# Supplementary Note: Sequence Variants of a Helical Minibinder Against a DUF866 Domain-Containing Protein

The target is a DUF866 domain-containing protein from Leishmaniinae.

Target sequence: MPVFHAVMSVEESEGVERIVPVKNRAWGLRFECASCNEKSAGMMYVNQTEQHERDGGMHNFVSKCKLCKADITADVLSVPAGTGYYSAVEENPANVIAAFEVRGGRPVELEIDNQWMIVTAGGGLFEDVDLSQEWYDYDERSRATVSVAGVSVDFEKSKKK

Starting binder sequence: DLLFRILDFIINLLRRIVEYLRKYLGYEDAKKAEKRIAMLEQQFEKLIEDFRSGKSTRKTRRRQRRRLRRIFKLIFKVIKEFIKFLKRKAKKLQ

The two are predicted to dock like this:
């Protein structure tokens, strides 16, 4: 079962506790074909609320490699217990924000967009935050500037689940 | 060092302008401007702290550039909103 974990890294942050994906977000993924190593030209959108048929199975996403026509399917999986967010405060956090089952290819890039929720160290909440660029704002609860910069996501292949 | 004196002067000037606009012209967005100035002061203080540490690594230089860019963006936003308010005020007097 080819499971991939999306792991978030943040270069710098101030006043932030967690970065959490918005519930039921559409995941923009770039795939590399397992058969020919062709990378998709643009983002493909995987949504856990969608179902598409391929070869008698239902998947959140189905496509074909544009070069060799091999099938690529993707499904959104539950994250491991105690994960599902980026932590700025935990010691040795896993920072696994999402998990996918991908067959026929592998994910190589996650689109960094505005589908993030920020939990501040002062207990404040910001929704629909765009992390594709440096973000900063004023946290009313702590009367302090909060910020996030240098967000990236890498994929790790899981042995299980 | 000269940059820090200039920034300190600008931030203080912006604070005095907000106080004047609030007191004499009824500046509706004074609270928003005060929040941005509070953010400016916090970022300026952190910038000074970073330089006083004496560390000059690629990471610290990148952080310093981010803070400086943020400081200038906040300054321009505060000024832009002042001008917008003054234009509205001038229009109402005609």
């Amino acid at each position: 079962m080819p499971v991939f974990h999306a792991v978030m890294s943040v270069e710098e942050s101030e006043g932030v506790e967690r970065i959490v994906p918005v519930k039921n977000r559409a995941w923009g993924l770039r795939f590399e074909c397992a058969s020919c190593n062709e990378k998709s030209a643009g983002m493909m959108y995987v949504n856990q609320t969608e179902q598409h048929e391929r070869d008698g199975g239902m998947h959140n996403f189905v496509s074909k490699c544009k070069l060799c026509k091999a099938d690529i399917t993707a499904d959104v999986l539950s994250v491991p217990a105690g994960t599902g967010y980026y932590s700025a405060v935990e010691e040795n956090p896993a920072n696994v924000i999402a998990a996918f089952e991908v067959r026929g290819g592998r994910p190589v890039e996650l689109e960094i967009d505005n589908q993030w929720m920020i939990v501040t160290a002062g207990g404040g909440l910001f929704e629909d935050v765009d992390l594709s660029q440096e973000w900063y704002d004023y946290d009313e609860r702590s009367r302090a500037t909060v910020s996030v910069a240098g967000v990236s996501v890498d994929f790790e292949k899981s042995k299980k689940k | 060092d000269l940059l820090f004196r200039i920034l300190d002067f600008i931030i203080n000037l912006l604070r005095r302008i907000v106080e004047y606009l609030r007191k004499y012209l009824g500046y509706e967005d004074a609270k928003k401007a005060e929040k941005r100035i509070a953010m400016l002061e916090q970022q300026f203080e952190k910038l000074i702290e970073d330089f006083r540490s004496g560390k000059s690594t690629r990471k610290t230089r990148r952080r310093q550039r981010r803070r400086l860019r943020r400081i200038f963006k906040l300054i321009f936003k505060v000024i832009k909103e002042f001008i917008k308010f003054l234009k509205r005020k001038a229009k109402k007097l005609q």

All structures and binding changes described here were computed, by a model that predicts interfaces and scores them; none was measured.

## Helix 3 and the target's Glu11, Glu12 and Glu14

The first variant combined two neighboring mutations on helix 3 of the binder, R66K and R67E. In the starting design, Arg66 formed salt bridges with Glu11 and Glu12 on a target strand and packed against the target's Ala149. Arg67 formed a salt bridge with the target's Glu14. For the binder carrying R66K and R67E, association with the target was predicted to be strongly disfavored relative to the starting design, which remained the working design. The model gave no reliable placement for either new side chain. A likely contributor was charge: R67E put a negative group where a positive one had faced Glu14. The share due to R66K, which kept the positive charge, could not be separated.

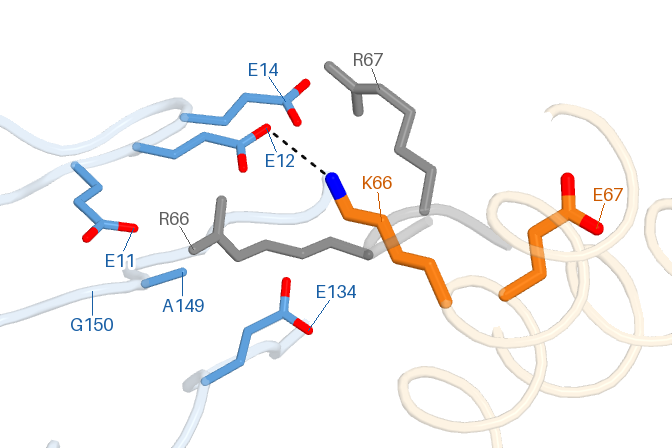
Close-up of R66K and R67E, with the old side chains in gray, the new ones in orange and the target's Glu11, Glu12, Glu14, Glu134, Ala149 and Gly150 in blue. The close-ups each come from a single predicted structure, whose polar contacts are dashed; the text counts only contacts that most of the models share.

The second variant changed the same two positions, this time with R66N and R67H. The residues replaced were again Arg66, paired with the target's Glu11 and Glu12, and Arg67, paired with its Glu14. With R66N and R67H, the binder was predicted to bind the target far less avidly, and the working design was kept. No dependable pose emerged from which to read new contacts. Asparagine is neutral and histidine is largely so near neutral pH, so the variant probably lost much of the charge attraction to these glutamates. The two mutations were not tested apart.

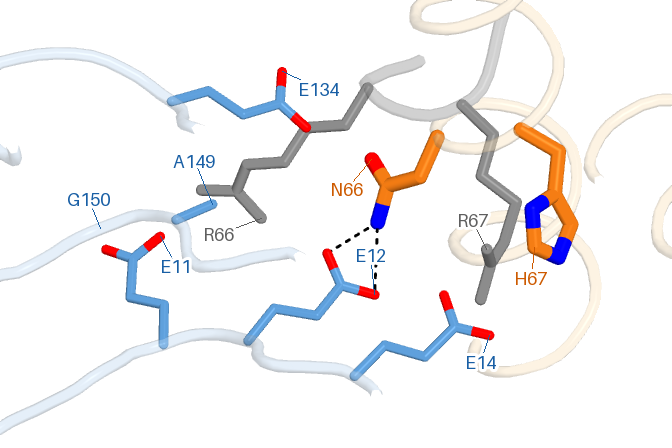
Close-up of R66N and R67H, with the target's Glu11, Glu12, Glu14, Glu134, Ala149 and Gly150.

## Helix 2 beside the target's Tyr138 and Glu140

The next variant carried a single mutation, K35R, on helix 2 of the binder. Lys35 packed against the target's Tyr138, on a strand, and against Glu140, in a loop, and it formed a salt bridge with Glu140. With K35R applied to the binder, binding was predicted to go up, and the mutation was carried forward into the working design. Arg35 still packed on Tyr138 and still formed the salt bridge with Glu140. Because the positive charge and the main contacts were both preserved, the contacts alone do not explain the gain.

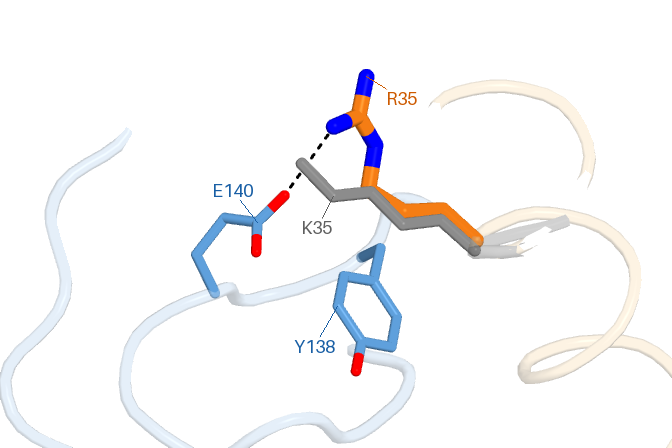
Close-up of K35R, with the target's Tyr138 and Glu140.

## Helix 3 from Arg63 to Lys73

This variant joined R67I to K73L, both on helix 3. Arg67 held its salt bridge with the target's Glu14, while Lys73, further along the helix, made only marginal contact with the target's Tyr136. Introduced into the working design, R67I and K73L produced a large predicted loss in binding to the target, and neither was kept. The model did not settle on a trustworthy pose. Isoleucine carries no charge and cannot form a salt bridge with Glu14, which may account for part of the loss. K73L was present as well, so its effect remains unknown.

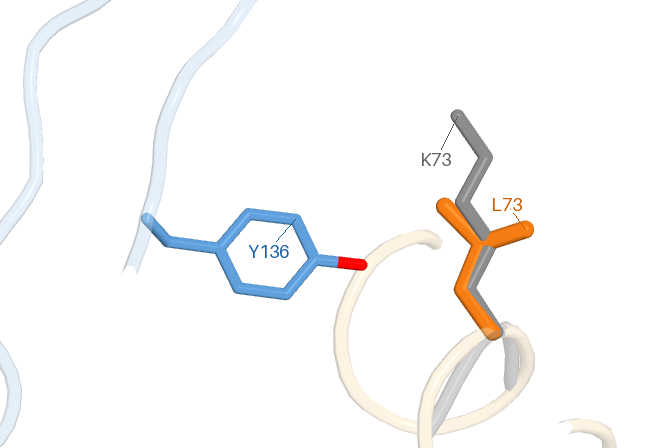
Close-up of K73L, with the variant laid onto the earlier design's pose and the target's Tyr136 shown.

The following variant placed two acidic residues on helix 3, R66E and K73E. Arg66 was the residue paired with the target's Glu11 and Glu12 and packed on Ala149; Lys73 only grazed Tyr136. The R66E and K73E variant looked, by prediction, like a much worse binder than the working design, which was left unchanged. Its placement on the target could not be resolved with confidence. The probable reason is repulsion between like charges, since Glu66 would have faced two target glutamates. How much K73E added cannot be said.

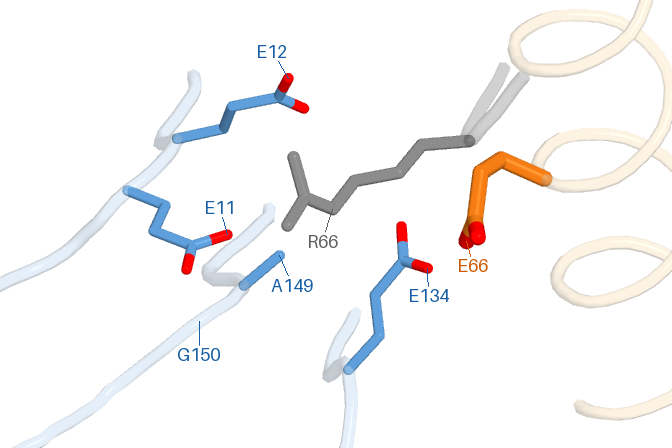
Close-up of R66E, with the target's Glu11, Glu12, Glu134, Ala149 and Gly150.

Next, R63A was combined with K73I. Arg63 packed on the target's Glu12 in the starting design and formed a salt bridge with it, and Lys73 lay at the margin of Tyr136. For the binder carrying R63A and K73I, association with the target was predicted to be strongly disfavored relative to the working design, so both mutations were dropped. Here a pose was available, and it had shifted. Ala63 made no lasting contact with the target, and Ile73 only brushed Glu134 and Tyr136. Three salt bridges appeared elsewhere: the binder's Arg36 and Lys77 each paired with the target's Asp137, and its Arg66 with Glu134. In exchange, the binder's Gln42 lost its hydrogen bonds to the backbone of the target's Arg143 and Thr145, along with its packing on Ala144. The new salt bridges apparently did not make up for the contacts lost in the shift, though which mutation caused it is unclear.

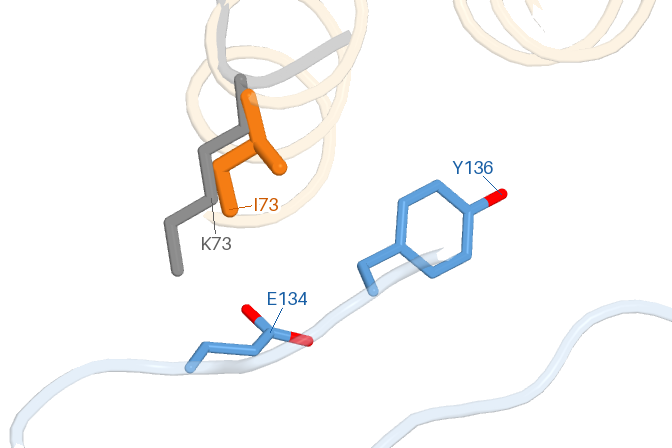
Close-up of K73I, with the old binder laid onto the new pose and the target's Glu134 and Tyr136 shown.

## Position 35 and the end of helix 3

This variant returned to position 35 with R35Q and added L93N near the binder's C-terminus. Arg35, present in the working design since K35R, packed on the target's Tyr138 and formed a salt bridge with Glu140. Leu93 had no steady contact with the target. With R35Q and L93N, the binder was predicted to bind the target more avidly, and both mutations were carried forward. Gln35 kept its packing on Tyr138 and replaced the salt bridge with a hydrogen bond to Glu140; Asn93 still made no steady contact. Glutamine is polar enough to serve Glu140 without a charge, but that shows only how the contact survived, not why the prediction improved. The gain cannot be assigned to either mutation.

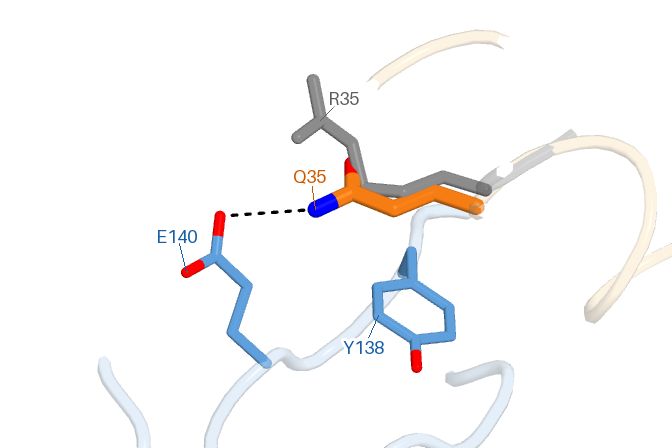
Close-up of R35Q, with the target's Tyr138 and Glu140.

## Two helices around the target's Glu14

K46Q on helix 2 was then paired with R67K on helix 3. Both original residues, Lys46 and Arg67, formed salt bridges with the target's Glu14, approaching it from different helices. With K46Q and R67K applied to the binder, binding was predicted to go down, by a plain rather than a large margin, and the working design stood. Gln46 formed a hydrogen bond to Glu14, while Lys67 had only slight contact with it. Two charged pairings had thus given way to one neutral hydrogen bond and a marginal touch, which plausibly weakened the hold on Glu14. The variant does not show which replacement mattered more.

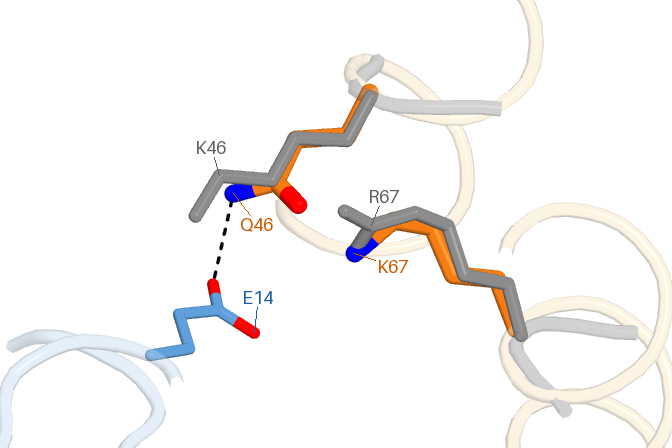
Close-up of K46Q and R67K, with the target's Glu14.

## Helix 3 from Lys59 to Lys77

The next variant carried K59E and R66H, both on helix 3. Lys59 had no steady contact with the target, whereas Arg66 formed its salt bridges with Glu11 and Glu12 and packed on Ala149. Introduced into the working design, K59E and R66H produced a large predicted loss in binding to the target, and they were not retained. No pose was firm enough to reveal new contacts. Both mutations reduced the binder's positive charge, which may have weakened its attraction to the acidic target strand, but their effects were not separated.

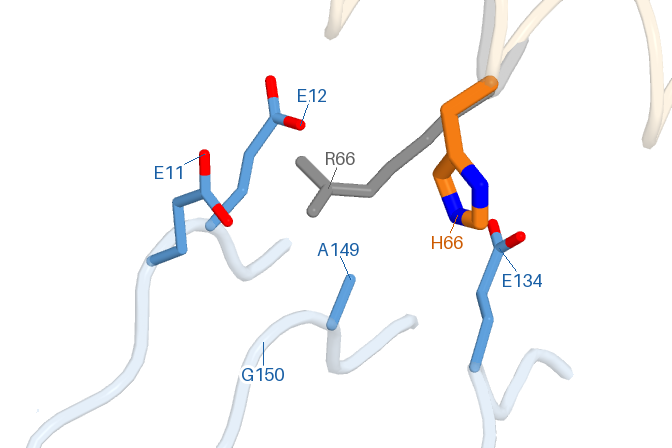
Close-up of R66H, with the variant laid onto the earlier design's pose and the target's Glu11, Glu12, Glu134, Ala149 and Gly150 shown.

K73N and K77Q came next, one helical turn apart on helix 3. Lys73 touched the target's Tyr136 only lightly, and Lys77 had no steady contact with the target. The K73N and K77Q variant looked, by prediction, like a better binder than the working design, and both mutations were carried forward. Asn73 kept the same light touch on Tyr136, and Gln77 gained a similarly slight one. Such small changes in contact do not account for the gain, and neither mutation was tested alone.

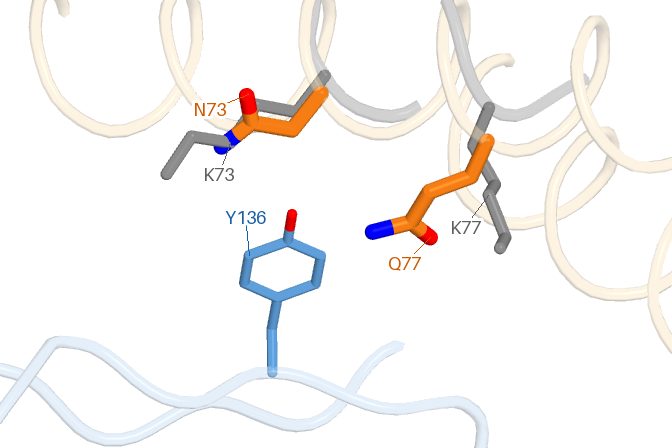
Close-up of K73N and K77Q, with the target's Tyr136.

## Met39 and the surrounding contacts

Attention then moved to the middle of helix 2, with M39D and Q43E. Met39 packed on four target residues, Tyr136, Asp137, Tyr138 and Thr145, while Gln43 lightly touched Glu14 and Thr145. For the binder carrying M39D and Q43E, association with the target was predicted to be strongly disfavored relative to the working design, which was kept. The model offered no pose that could be relied on. Aspartate is small and charged, so it probably could not replace the nonpolar packing of methionine. Q43E may also have contributed, as it placed a negative charge near Glu14.

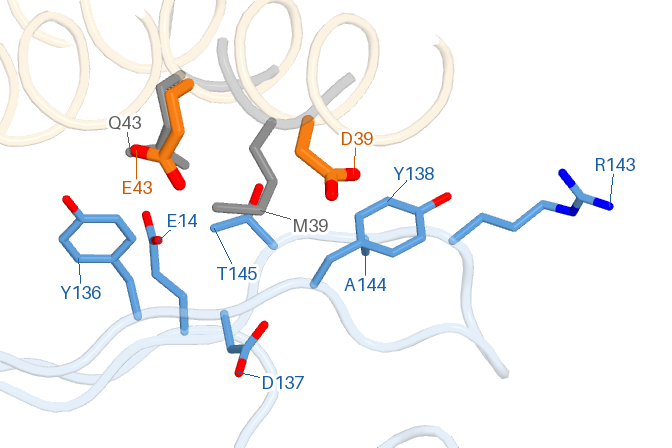
Close-up of M39D and Q43E, with the variant laid onto the earlier design's pose and the target's Glu14, Tyr136, Asp137, Tyr138, Arg143, Ala144 and Thr145 shown.

M39D was next combined with L25M. Leu25 sat in a loop of the binder without steady target contact, and Met39 held the same four-residue packing site. With L25M and M39D, the binder was predicted to bind the target far less avidly, and the working design did not change. Again the modelled placement was too uncertain to interpret. Loss of nonpolar packing at position 39 is the likelier explanation, because Leu25 had no steady contact to lose.

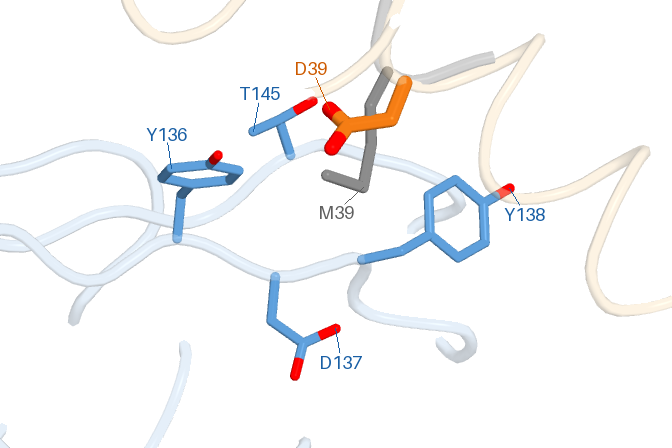
Close-up of M39D, with the variant laid onto the earlier design's pose and the target's Tyr136, Asp137, Tyr138 and Thr145 shown.

The next variant left Met39 in place and combined Q43E with R70I. Gln43 lightly touched the target's Glu14 and Thr145. Arg70, on helix 3, formed salt bridges with Glu14 and Glu134 and packed on Tyr136. With Q43E and R70I applied to the binder, binding was predicted to go down by a large margin, and both mutations were discarded. New contacts could not be assigned with any confidence. Isoleucine cannot form the salt bridges that Arg70 made, which may explain much of the loss, although Q43E was not ruled out as a cause.

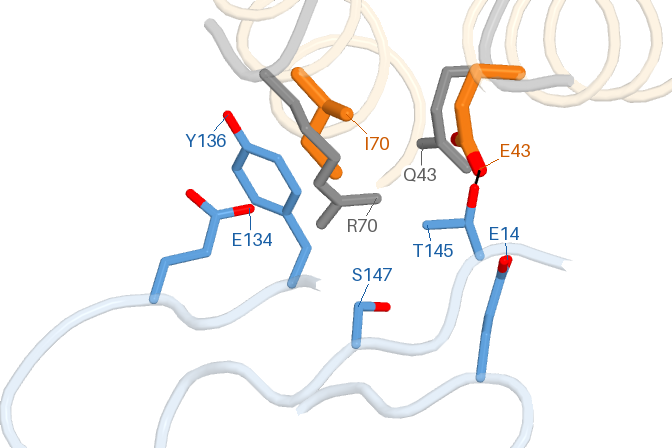
Close-up of R70I and Q43E, with the target's Glu14, Glu134, Tyr136, Thr145 and Ser147.

M39D was also tried with K92G, a mutation near the end of helix 3. Lys92 had no steady contact with the target, while Met39 packed on Tyr136, Asp137, Tyr138 and Thr145. Introduced into the working design, M39D and K92G produced a large predicted loss in binding to the target, and neither was adopted. The model found no convincing pose. The result is consistent with a charged aspartate fitting poorly at this packing site, though K92G may have had an effect away from the interface.

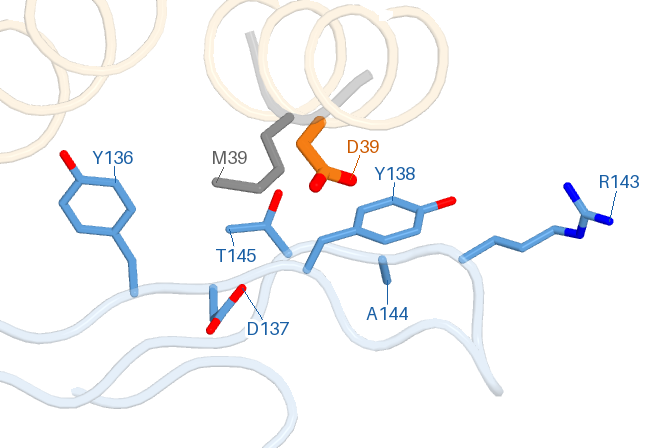
Close-up of M39D, with the variant laid onto the earlier design's pose and the target's Tyr136, Asp137, Tyr138, Arg143, Ala144 and Thr145 shown.

The last variant paired M39D with R36M, also on helix 2. Arg36 had no steady contact with the target in the working design, and Met39 kept its usual packing. The R36M and M39D variant looked, by prediction, like a much worse binder than the working design, which therefore stood. Its pose was likewise unresolved. The new methionine at position 36 evidently did not compensate for the one lost at position 39, where nonpolar packing was probably the missing element.

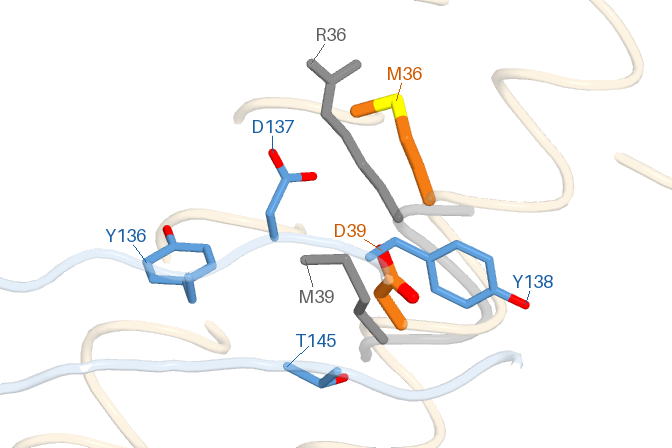
Close-up of M39D and R36M, with the variant laid onto the earlier design's pose and the target's Tyr136, Asp137, Tyr138 and Thr145 shown.

## The final complex

The best design overall was the one reached with K73N and K77Q. Relative to the starting sequence it carried K35Q, K73N, K77Q and L93N, and it was predicted to bind far better. In its modelled interface, the binder's Lys31 formed a salt bridge with the target's Glu140, alongside the hydrogen bond from Gln35.

Final binder sequence: DLLFRILDFIINLLRRIVEYLRKYLGYEDAKKAEQRIAMLEQQFEKLIEDFRSGKSTRKTRRRQRRRLRRIFNLIFQVIKEFIKFLKRKAKKNQ

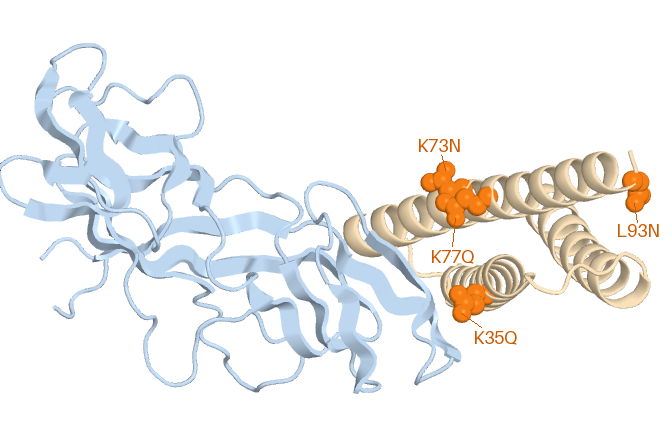
The whole final complex, with the target in pale blue, the binder in pale orange and the side chains that differ from the starting design as orange spheres.

## What this target wants from a binder

The predictions favor a positively charged helix 3 against the target's Glu11, Glu12, Glu14 and Glu134. Arginine was the best residue tried at positions 63, 66, 67 and 70. Every replacement there came with a predicted loss, but always alongside a second mutation, so the importance of each arginine is inferred rather than isolated. Even lysine appeared in losing variants at 66 and 67. Arg62 and Arg69 also formed salt bridges but were never varied. On helix 2, Lys46 added a further positive charge near Glu14.

Position 39 calls for a nonpolar side chain that can pack among Tyr136, Asp137, Tyr138 and Thr145. Methionine served there, and aspartate accompanied a large predicted loss with each of four different partners. Other nonpolar residues were not tried. Leu74, packed on Tyr136, appears to play a similar part, and Gln42 supplied hydrogen bonds to the backbone of Arg143 and Thr145; neither was mutated.

Position 35 favors a polar side chain that can rest on Tyr138 and reach Glu140. Arginine improved on lysine by itself, and glutamine then improved on arginine in company with L93N. At the edge of the interface, asparagine at 73 and glutamine at 77 were favored as a pair.

The predictions advise most clearly against aspartate at position 39. They also weigh against acidic residues facing the target's glutamates, and against neutral replacements for the arginines that pair with them, though those effects were never separated from accompanying mutations.